The target was a bacterial heme-binding protein.

Target sequence: MNKSLPRASISLAMAKKMAQAAEDKAIKINVPVVISVVDCGANTLLIQRMDNAFVTSVDISLNKAWSACCLKQPTHEITDVVQPGQSLYGLQLTNQQRIVIFGGGFPIIENGQVIGAVGVSGGTVEQDMEIARSALDCFNAE

Starting minibinder sequence: SLEERILALQRSPDPDDRAFYRIYMRAKYGLPDEPPLGDPDPGAKERAEAARRALREYQKDPEAELRRRERRRRQ

This is the structural model for those sequences.
Amino acid sequence: MNKSLPRASISLAMAKKMAQAAEDKAIKINVPVVISVVDCGANTLLIQRMDNAFVTSVDISLNKAWSACCLKQPTHEITDVVQPGQSLYGLQLTNQQRIVIFGGGFPIIENGQVIGAVGVSGGTVEQDMEIARSALDCFNAE
Amino acid sequence: SLEERILALQRSPDPDDRAFYRIYMRAKYGLPDEPPLGDPDPGAKERAEAARRALREYQKDPEAELRRRERRRRQ
């Protein structure tokens, strides 16, 4: 029996590349956003606020990344299970209300393991997700 | 584009379309087939199986699979 579990974690260098890819997409679609990347423990690696992005998106983007990392799934997948009458109604009241239940957060997966996560906030949920996917595409292309 | 048509399925009123969207996106980004959080509703396992079959058909002929879904939705 191993006494410890190894955990791979995304590097800062890769997080910077992912954030730049997300920013490039945000510029292309003219949506100022905040982009957050966390490591495998959901610790902040970077927060990148584009000029004119909403200040409230700083906290929201970080919590999207945090939620995706901690729950090991994209944040848009949580929405349906937390509705009234659903099995996890009230989930968003736990964890000091950090859990974001709408889209824009994605875990970063390598070899079937969550090694970090990215969160984007500043546009519509669809725009945030489009921008976040550009970061994931960047990760997968490396 | 083909991917834009798939992304639109996320908000389809048809749960089979939403299941296809989910399976496609999870496969694309290396996520496991089943999310770790949440209890599936009745029929979710059947829809996931159908979505995996549809993804295999999509990989063979993307346009044919998307047109089949669009024809089914119109009826």

Nothing was measured in a laboratory: every structure and every effect on binding described here was computed.

Variant R22→Y on the binder lowered predicted affinity relative to the parent, meaning the best design so far, here the starting sequence. R22, in the binder's second helix, had only grazed the target's E77, whereas the tyrosine packed against it. A positive charge near that glutamate may have been worth more than the added contact.

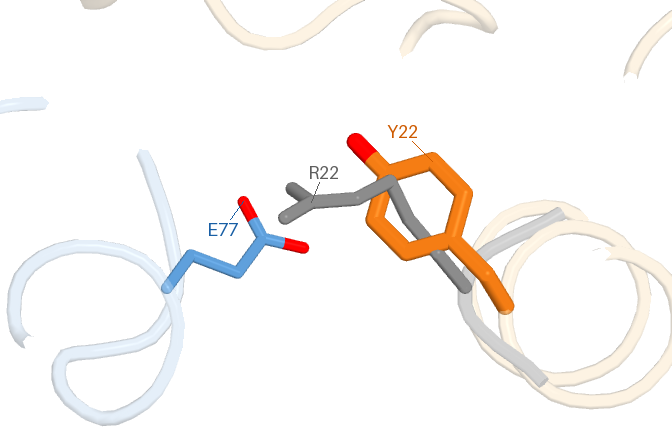
R22→Y beside the target's E77, with the old side chain in gray, the new one in orange and target residues in blue. Here and below, any dashes link polar atoms that lie close in one sampled model; some don't hold up in repeat predictions, and the text doesn't count them.

With Y29→L, predicted binding to the target was greatly diminished. Y29, also in the second helix, had rested against the target's R133 and L136 and hydrogen-bonded to its D137. The variant could not be placed reliably on the target. Leucine is hydrophobic but has neither tyrosine's reach nor its hydroxyl, which suggested that hydrophobicity alone was not enough here.

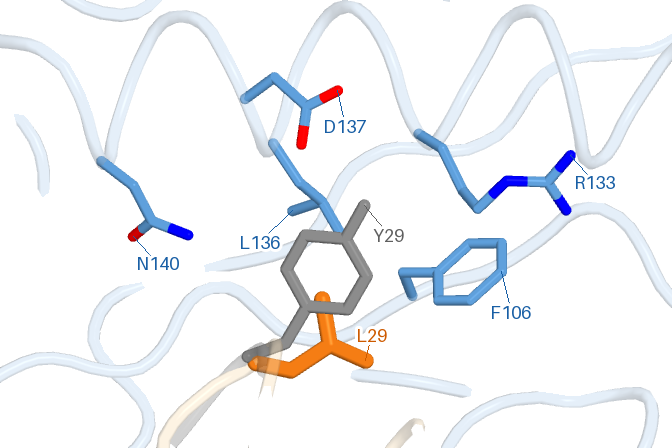
Y29→L laid onto the parent's pose, with the target's F106, R133, L136, D137 and N140.

The predicted effect of G30→L on target engagement was a large reduction. G30, in the loop after the second helix, had just brushed the target's I109, and with leucine the binding arrangement became uncertain. Glycine can adopt backbone angles that other residues find costly, so leucine may have strained the turn or crowded it.

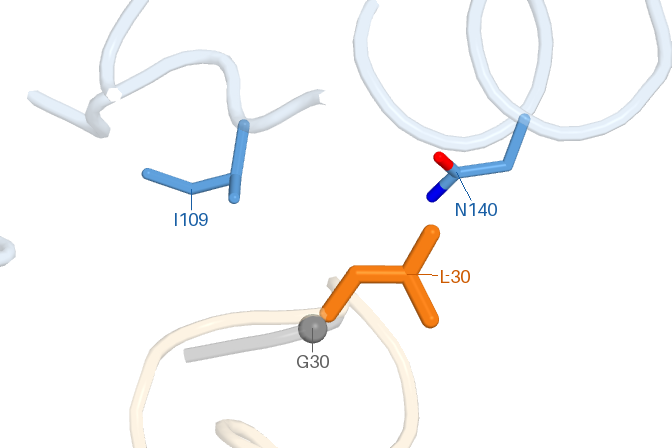
G30→L near the target's I109 and N140.

Next came Y29→M with P35→E, a pair predicted to reduce binding sharply. The binder's loop residue P35 had made only glancing contact with the target's Q73 and E77, and the variant had no dependable pose. Methionine cannot reproduce the hydrogen bond from Y29 to the target's D137, and the new glutamate might have repelled E77, but the two effects could not be separated.

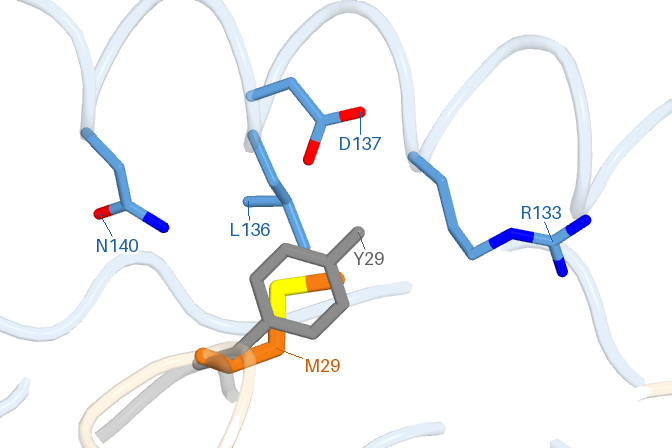
Y29→M laid onto the parent's pose, with the target's R133, L136, D137 and N140.

Variant G30→E decreased predicted affinity relative to the parent. Where glycine had lain lightly against the target's I109, glutamate left the placement of the binder unresolved. Since a charged and a hydrophobic side chain had both done harm, the likely problem was the loss of glycine itself.

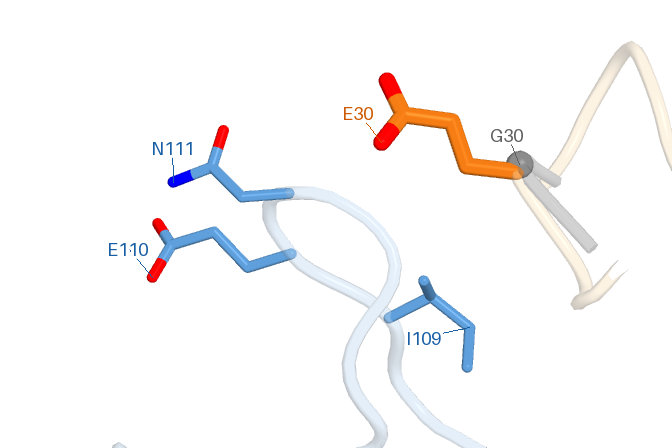
G30→E near the target's I109, E110 and N111.

With L37→F, predicted binding was preserved. L37, further along the binder's loop, had packed against the target's L88 and made a backbone hydrogen bond to Q73. Phenylalanine lacked that bond but spread across the target's L71, Q73, V81 and L88, while elsewhere the binder's L7 lost contact with the target's R133. Gains and losses may have cancelled, and the parent was kept.

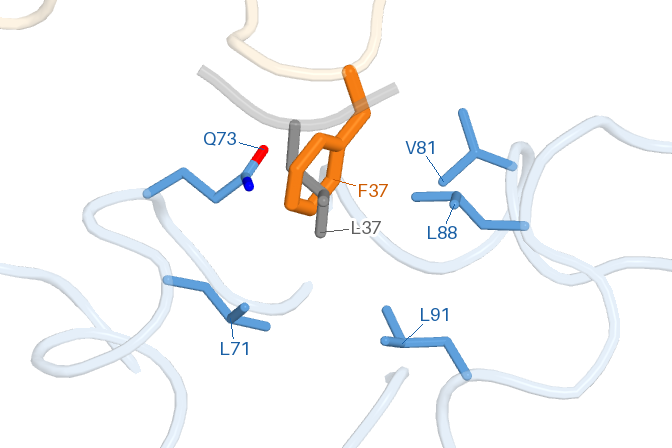
L37→F among the target's L71, Q73, V81, L88 and L91.

The modelled effect of M25→D together with D39→T was reduced engagement. M25, in the second helix, had lain against the target's R133, and the loop residue D39 against its S87. No trustworthy pose emerged for the variant. Aspartate might seem a natural partner for arginine, but it is short and gives up methionine's nonpolar surface. Either substitution could have been responsible.

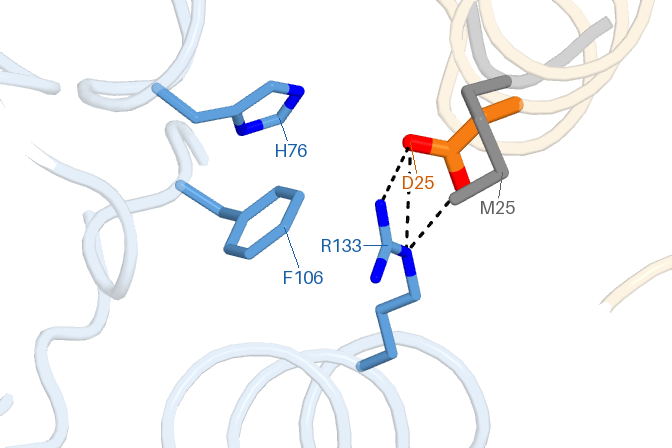
M25→D near the target's H76, F106 and R133.

Q10→Y, in the binder's first helix, was predicted to enhance binding. Glutamine had scarcely reached the target's H76 and M129. Tyrosine packed against both, and against E126, to which it also hydrogen-bonded. The ring probably covered surface that had been left unused, while the hydroxyl found an acidic partner. This variant became the parent.

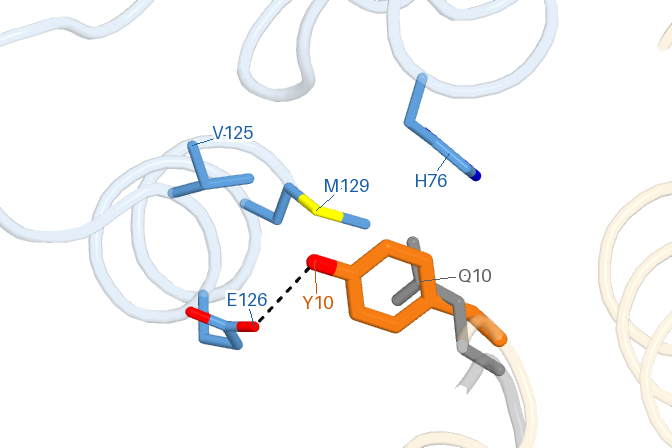
Q10→Y with the target's H76, V125, E126 and M129.

Variant L31→A increased predicted affinity over that new parent. The loop leucine had pressed against the target's P74, P107 and I109, whereas alanine only skimmed I109. The contacts did not explain the gain, although a smaller side chain may have let the neighboring helix and loop settle more comfortably. A31 was carried forward alongside Y10.

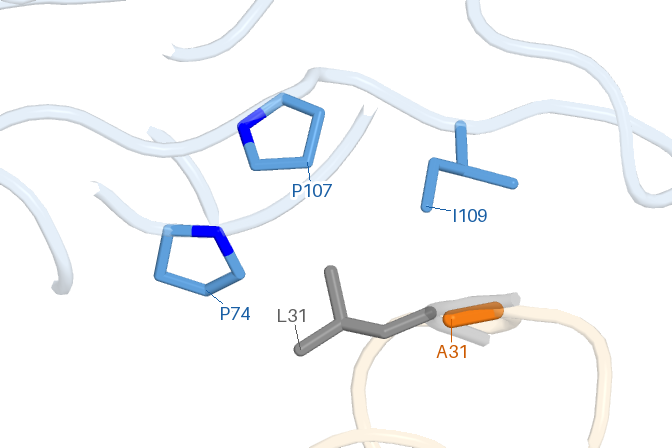
L31→A beside the target's P74, P107 and I109.

With L37→D, predicted binding was diminished. Leucine had packed against the target's Q73 and L88 in this parent, but aspartate held no lasting contact. The binder's nearby D39 also lost its packing and backbone hydrogen bond with the target's S87. A charge was probably unwelcome on this largely nonpolar patch, loosening that stretch of the loop.

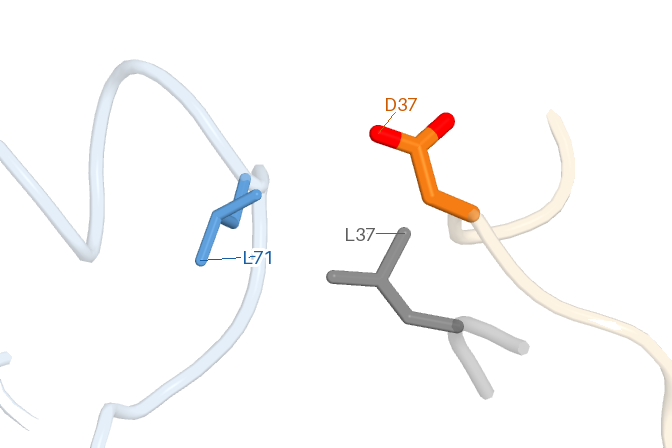
L37→D with the target's L71, the parent laid onto the variant's pose.

The computed effect of P32→Q with L37→F was weaker engagement than in the parent. The binder's loop proline had sat against the target's G112, which glutamine hardly met. Phenylalanine exchanged contact with the target's Q73 for L71 and L91 while keeping L88, and the binder's Y21 gained packing against the target's H76. Because L37→F alone had been neutral, suspicion fell on the glutamine, though that earlier test used a different parent.

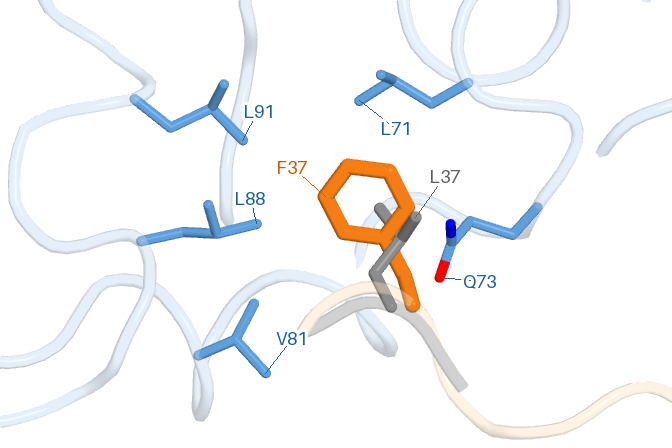
L37→F with the target's L71, Q73, V81, L88 and L91.

The pairing of L7→I with Y29→R was predicted to reduce binding severely. Isoleucine, in the first helix, met the target's R133 just as leucine had. Arginine kept the packing against the target's L136 and replaced the hydrogen bond to D137 with a salt bridge, while the binder's E3 came close to the like charge of D137. That repulsion or the missing aromatic ring may have contributed, but neither substitution was tested alone.

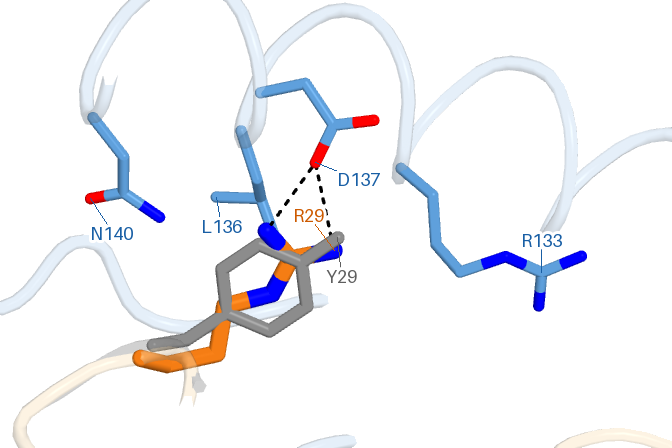
Y29→R with the target's R133, L136, D137 and N140.

Variant G30→D lowered predicted affinity. Glycine had been in marginal contact with the target's I109 and G112, and aspartate formed hydrogen bonds to the backbone of N111 and G112. The new bonds did not account for the loss. As with leucine and glutamate, the cost may have lain in forcing a side chain into a turn suited to glycine.

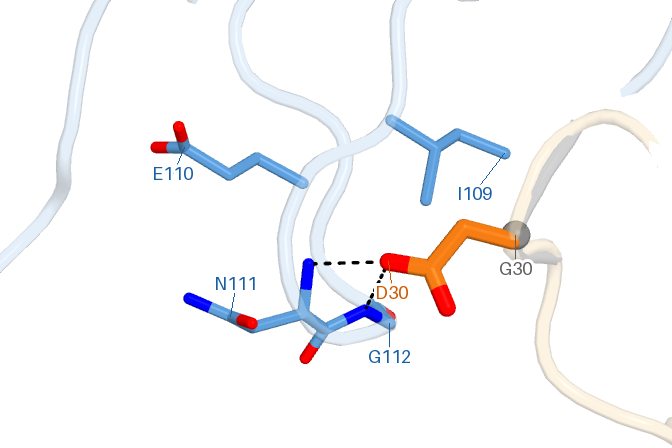
G30→D with the target's I109, E110, N111 and G112.

With Y29→N and L37→F together, predicted binding was greatly diminished. Asparagine gave up tyrosine's packing against the target's L136 and its hydrogen bond to D137, leaving only faint contacts with I109, L136 and N140. Phenylalanine kept the target's Q73 and L88 and added L71 and L91. The earlier variants pointed to the missing tyrosine as the likelier cause.

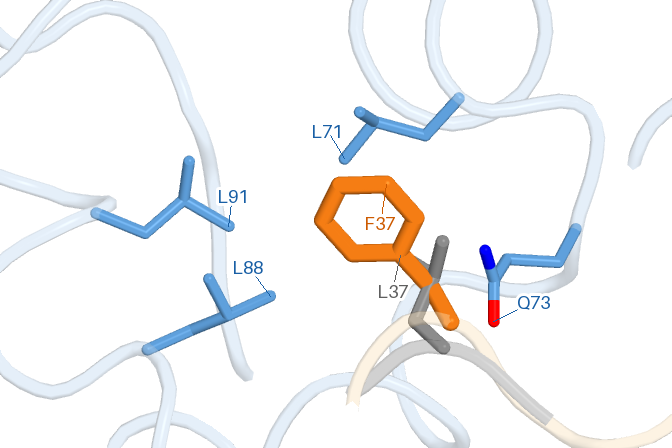
L37→F against the target's L71, Q73, L88 and L91.

For D39→S, modelled engagement was comparable to that of the parent. Aspartate had both packed against the target's S87 and made a backbone hydrogen bond with it, and serine retained only the bond. A backbone interaction needs no particular side chain, which may explain the tolerance. The parent kept its aspartate.

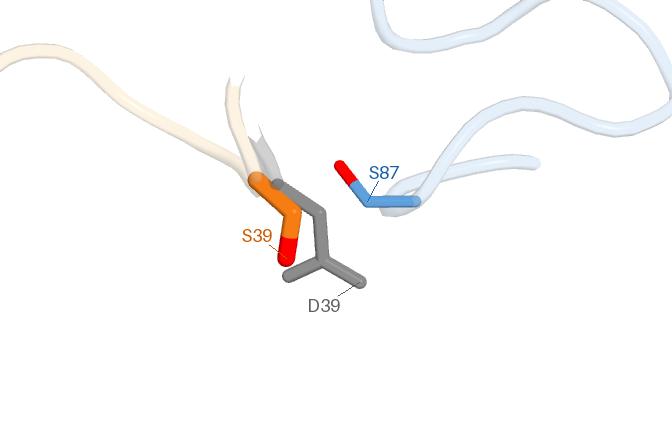
D39→S beside the target's S87.

R22→K combined with D39→Y was predicted to reduce binding. In this parent R22 formed a salt bridge with the target's E77, whereas the shorter lysine merely packed against it. Tyrosine preserved both contacts with the target's S87, but the binder's L37 slipped away from the target's Q73. The lost salt bridge was a plausible cause, although the bulky tyrosine could also have disturbed the loop.

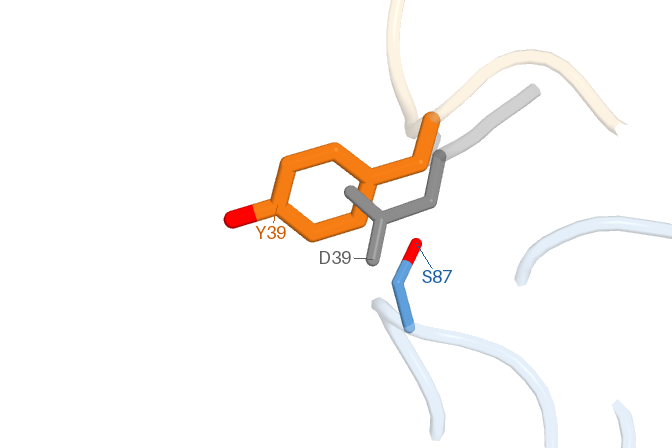
D39→Y beside the target's S87.

The variant carrying G30→L and G38→W showed a steep fall in predicted affinity. Leucine, like glycine, only grazed the target's I109 and G112. At loop position 38, tryptophan traded slight contact with the target's S87 and L88 for equally slight contact with V81 and S87.

The larger changes lay elsewhere. The binder's R18 gained a salt bridge to the target's D80, and its Y21 packed against H76. However, the salt bridges from the binder's R22 and K28 to the target's E77 and D137 disappeared, as did the backbone bond from D39 to S87. The binder had apparently shifted. G30→L had been very damaging alone, so the tryptophan's share remained unknown.

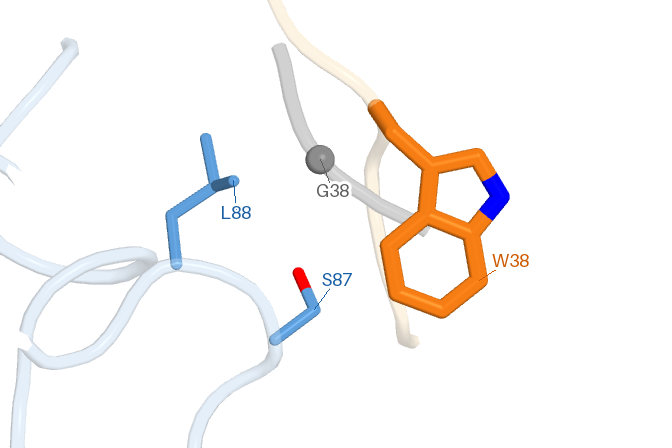
G38→W near the target's S87 and L88.

With P32→Y and E34→A, predicted binding was enhanced. Proline had lain against the target's G112, whereas tyrosine packed against K72, in a target loop, and V114, in a strand. Binder loop position 34 made no persistent contact as either glutamate or alanine. A ring resting on valine and the aliphatic part of lysine offered a reasonable explanation, but removing the negative charge might also have helped. Both substitutions were kept.

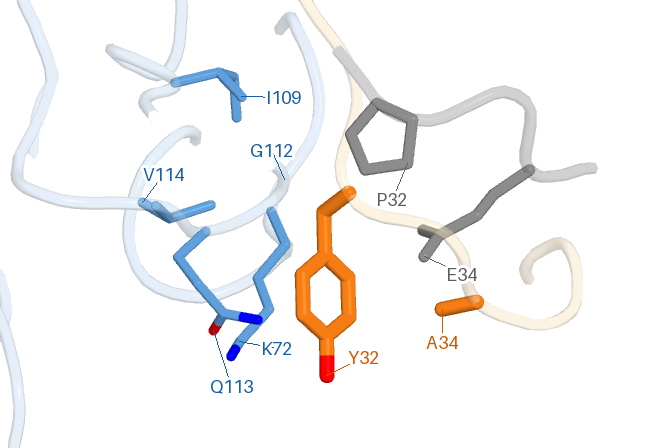
P32→Y and E34→A with the target's K72, I109, G112, Q113 and V114, the parent laid onto the variant's pose.

That variant was the best overall. It carried Q10→Y, L31→A, P32→Y and E34→A, had a confidently modelled interface, and was predicted to bind far better than the starting design.

Final sequence: SLEERILALYRSPDPDDRAFYRIYMRAKYGAYDAPPLGDPDPGAKERAEAARRALREYQKDPEAELRRRERRRRQ

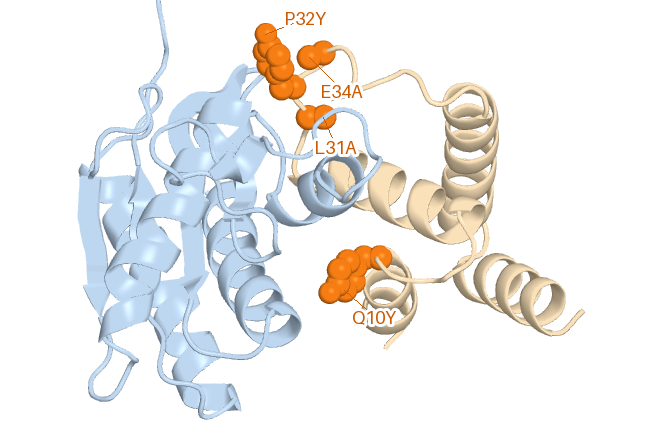
The final complex, with the target in pale blue, the binder in pale orange and the side chains that differ from the start as orange spheres.

On this target, the predictions favored tyrosines that combined packing with a hydrogen bond to an acidic residue on a helix. The binder's Y29 lay across the target's R133, L136 and D137 and bonded to D137, and every variant lacking it fared far worse. The binder's Y10 played a similar part at the target's H76, E126 and M129. Around them, the binder's R11 formed a salt bridge with the target's E126, R22 and R26 with E77, and K28 with D137. The binder's Y21 hydrogen-bonded to the target's H76, and its L7 and M25 supplied nonpolar contact with R133. Of these supporting positions only 22 was changed alone, and there arginine was preferred to tyrosine.

In the binder's loop, the predictions favored glycine at 30, a small residue at 31 and, in combination with alanine at 34, tyrosine at 32 facing the target's K72 and V114. Position 37 called for a hydrophobic side chain near the target's Q73 and L88, with phenylalanine no better than leucine. Position 39 accepted aspartate or serine, both preserving the backbone bond to the target's S87. The changes to avoid were replacing Y29, adding a side chain at 30 and putting an acidic residue at 37, and extra contacts alone were no assurance of stronger predicted binding.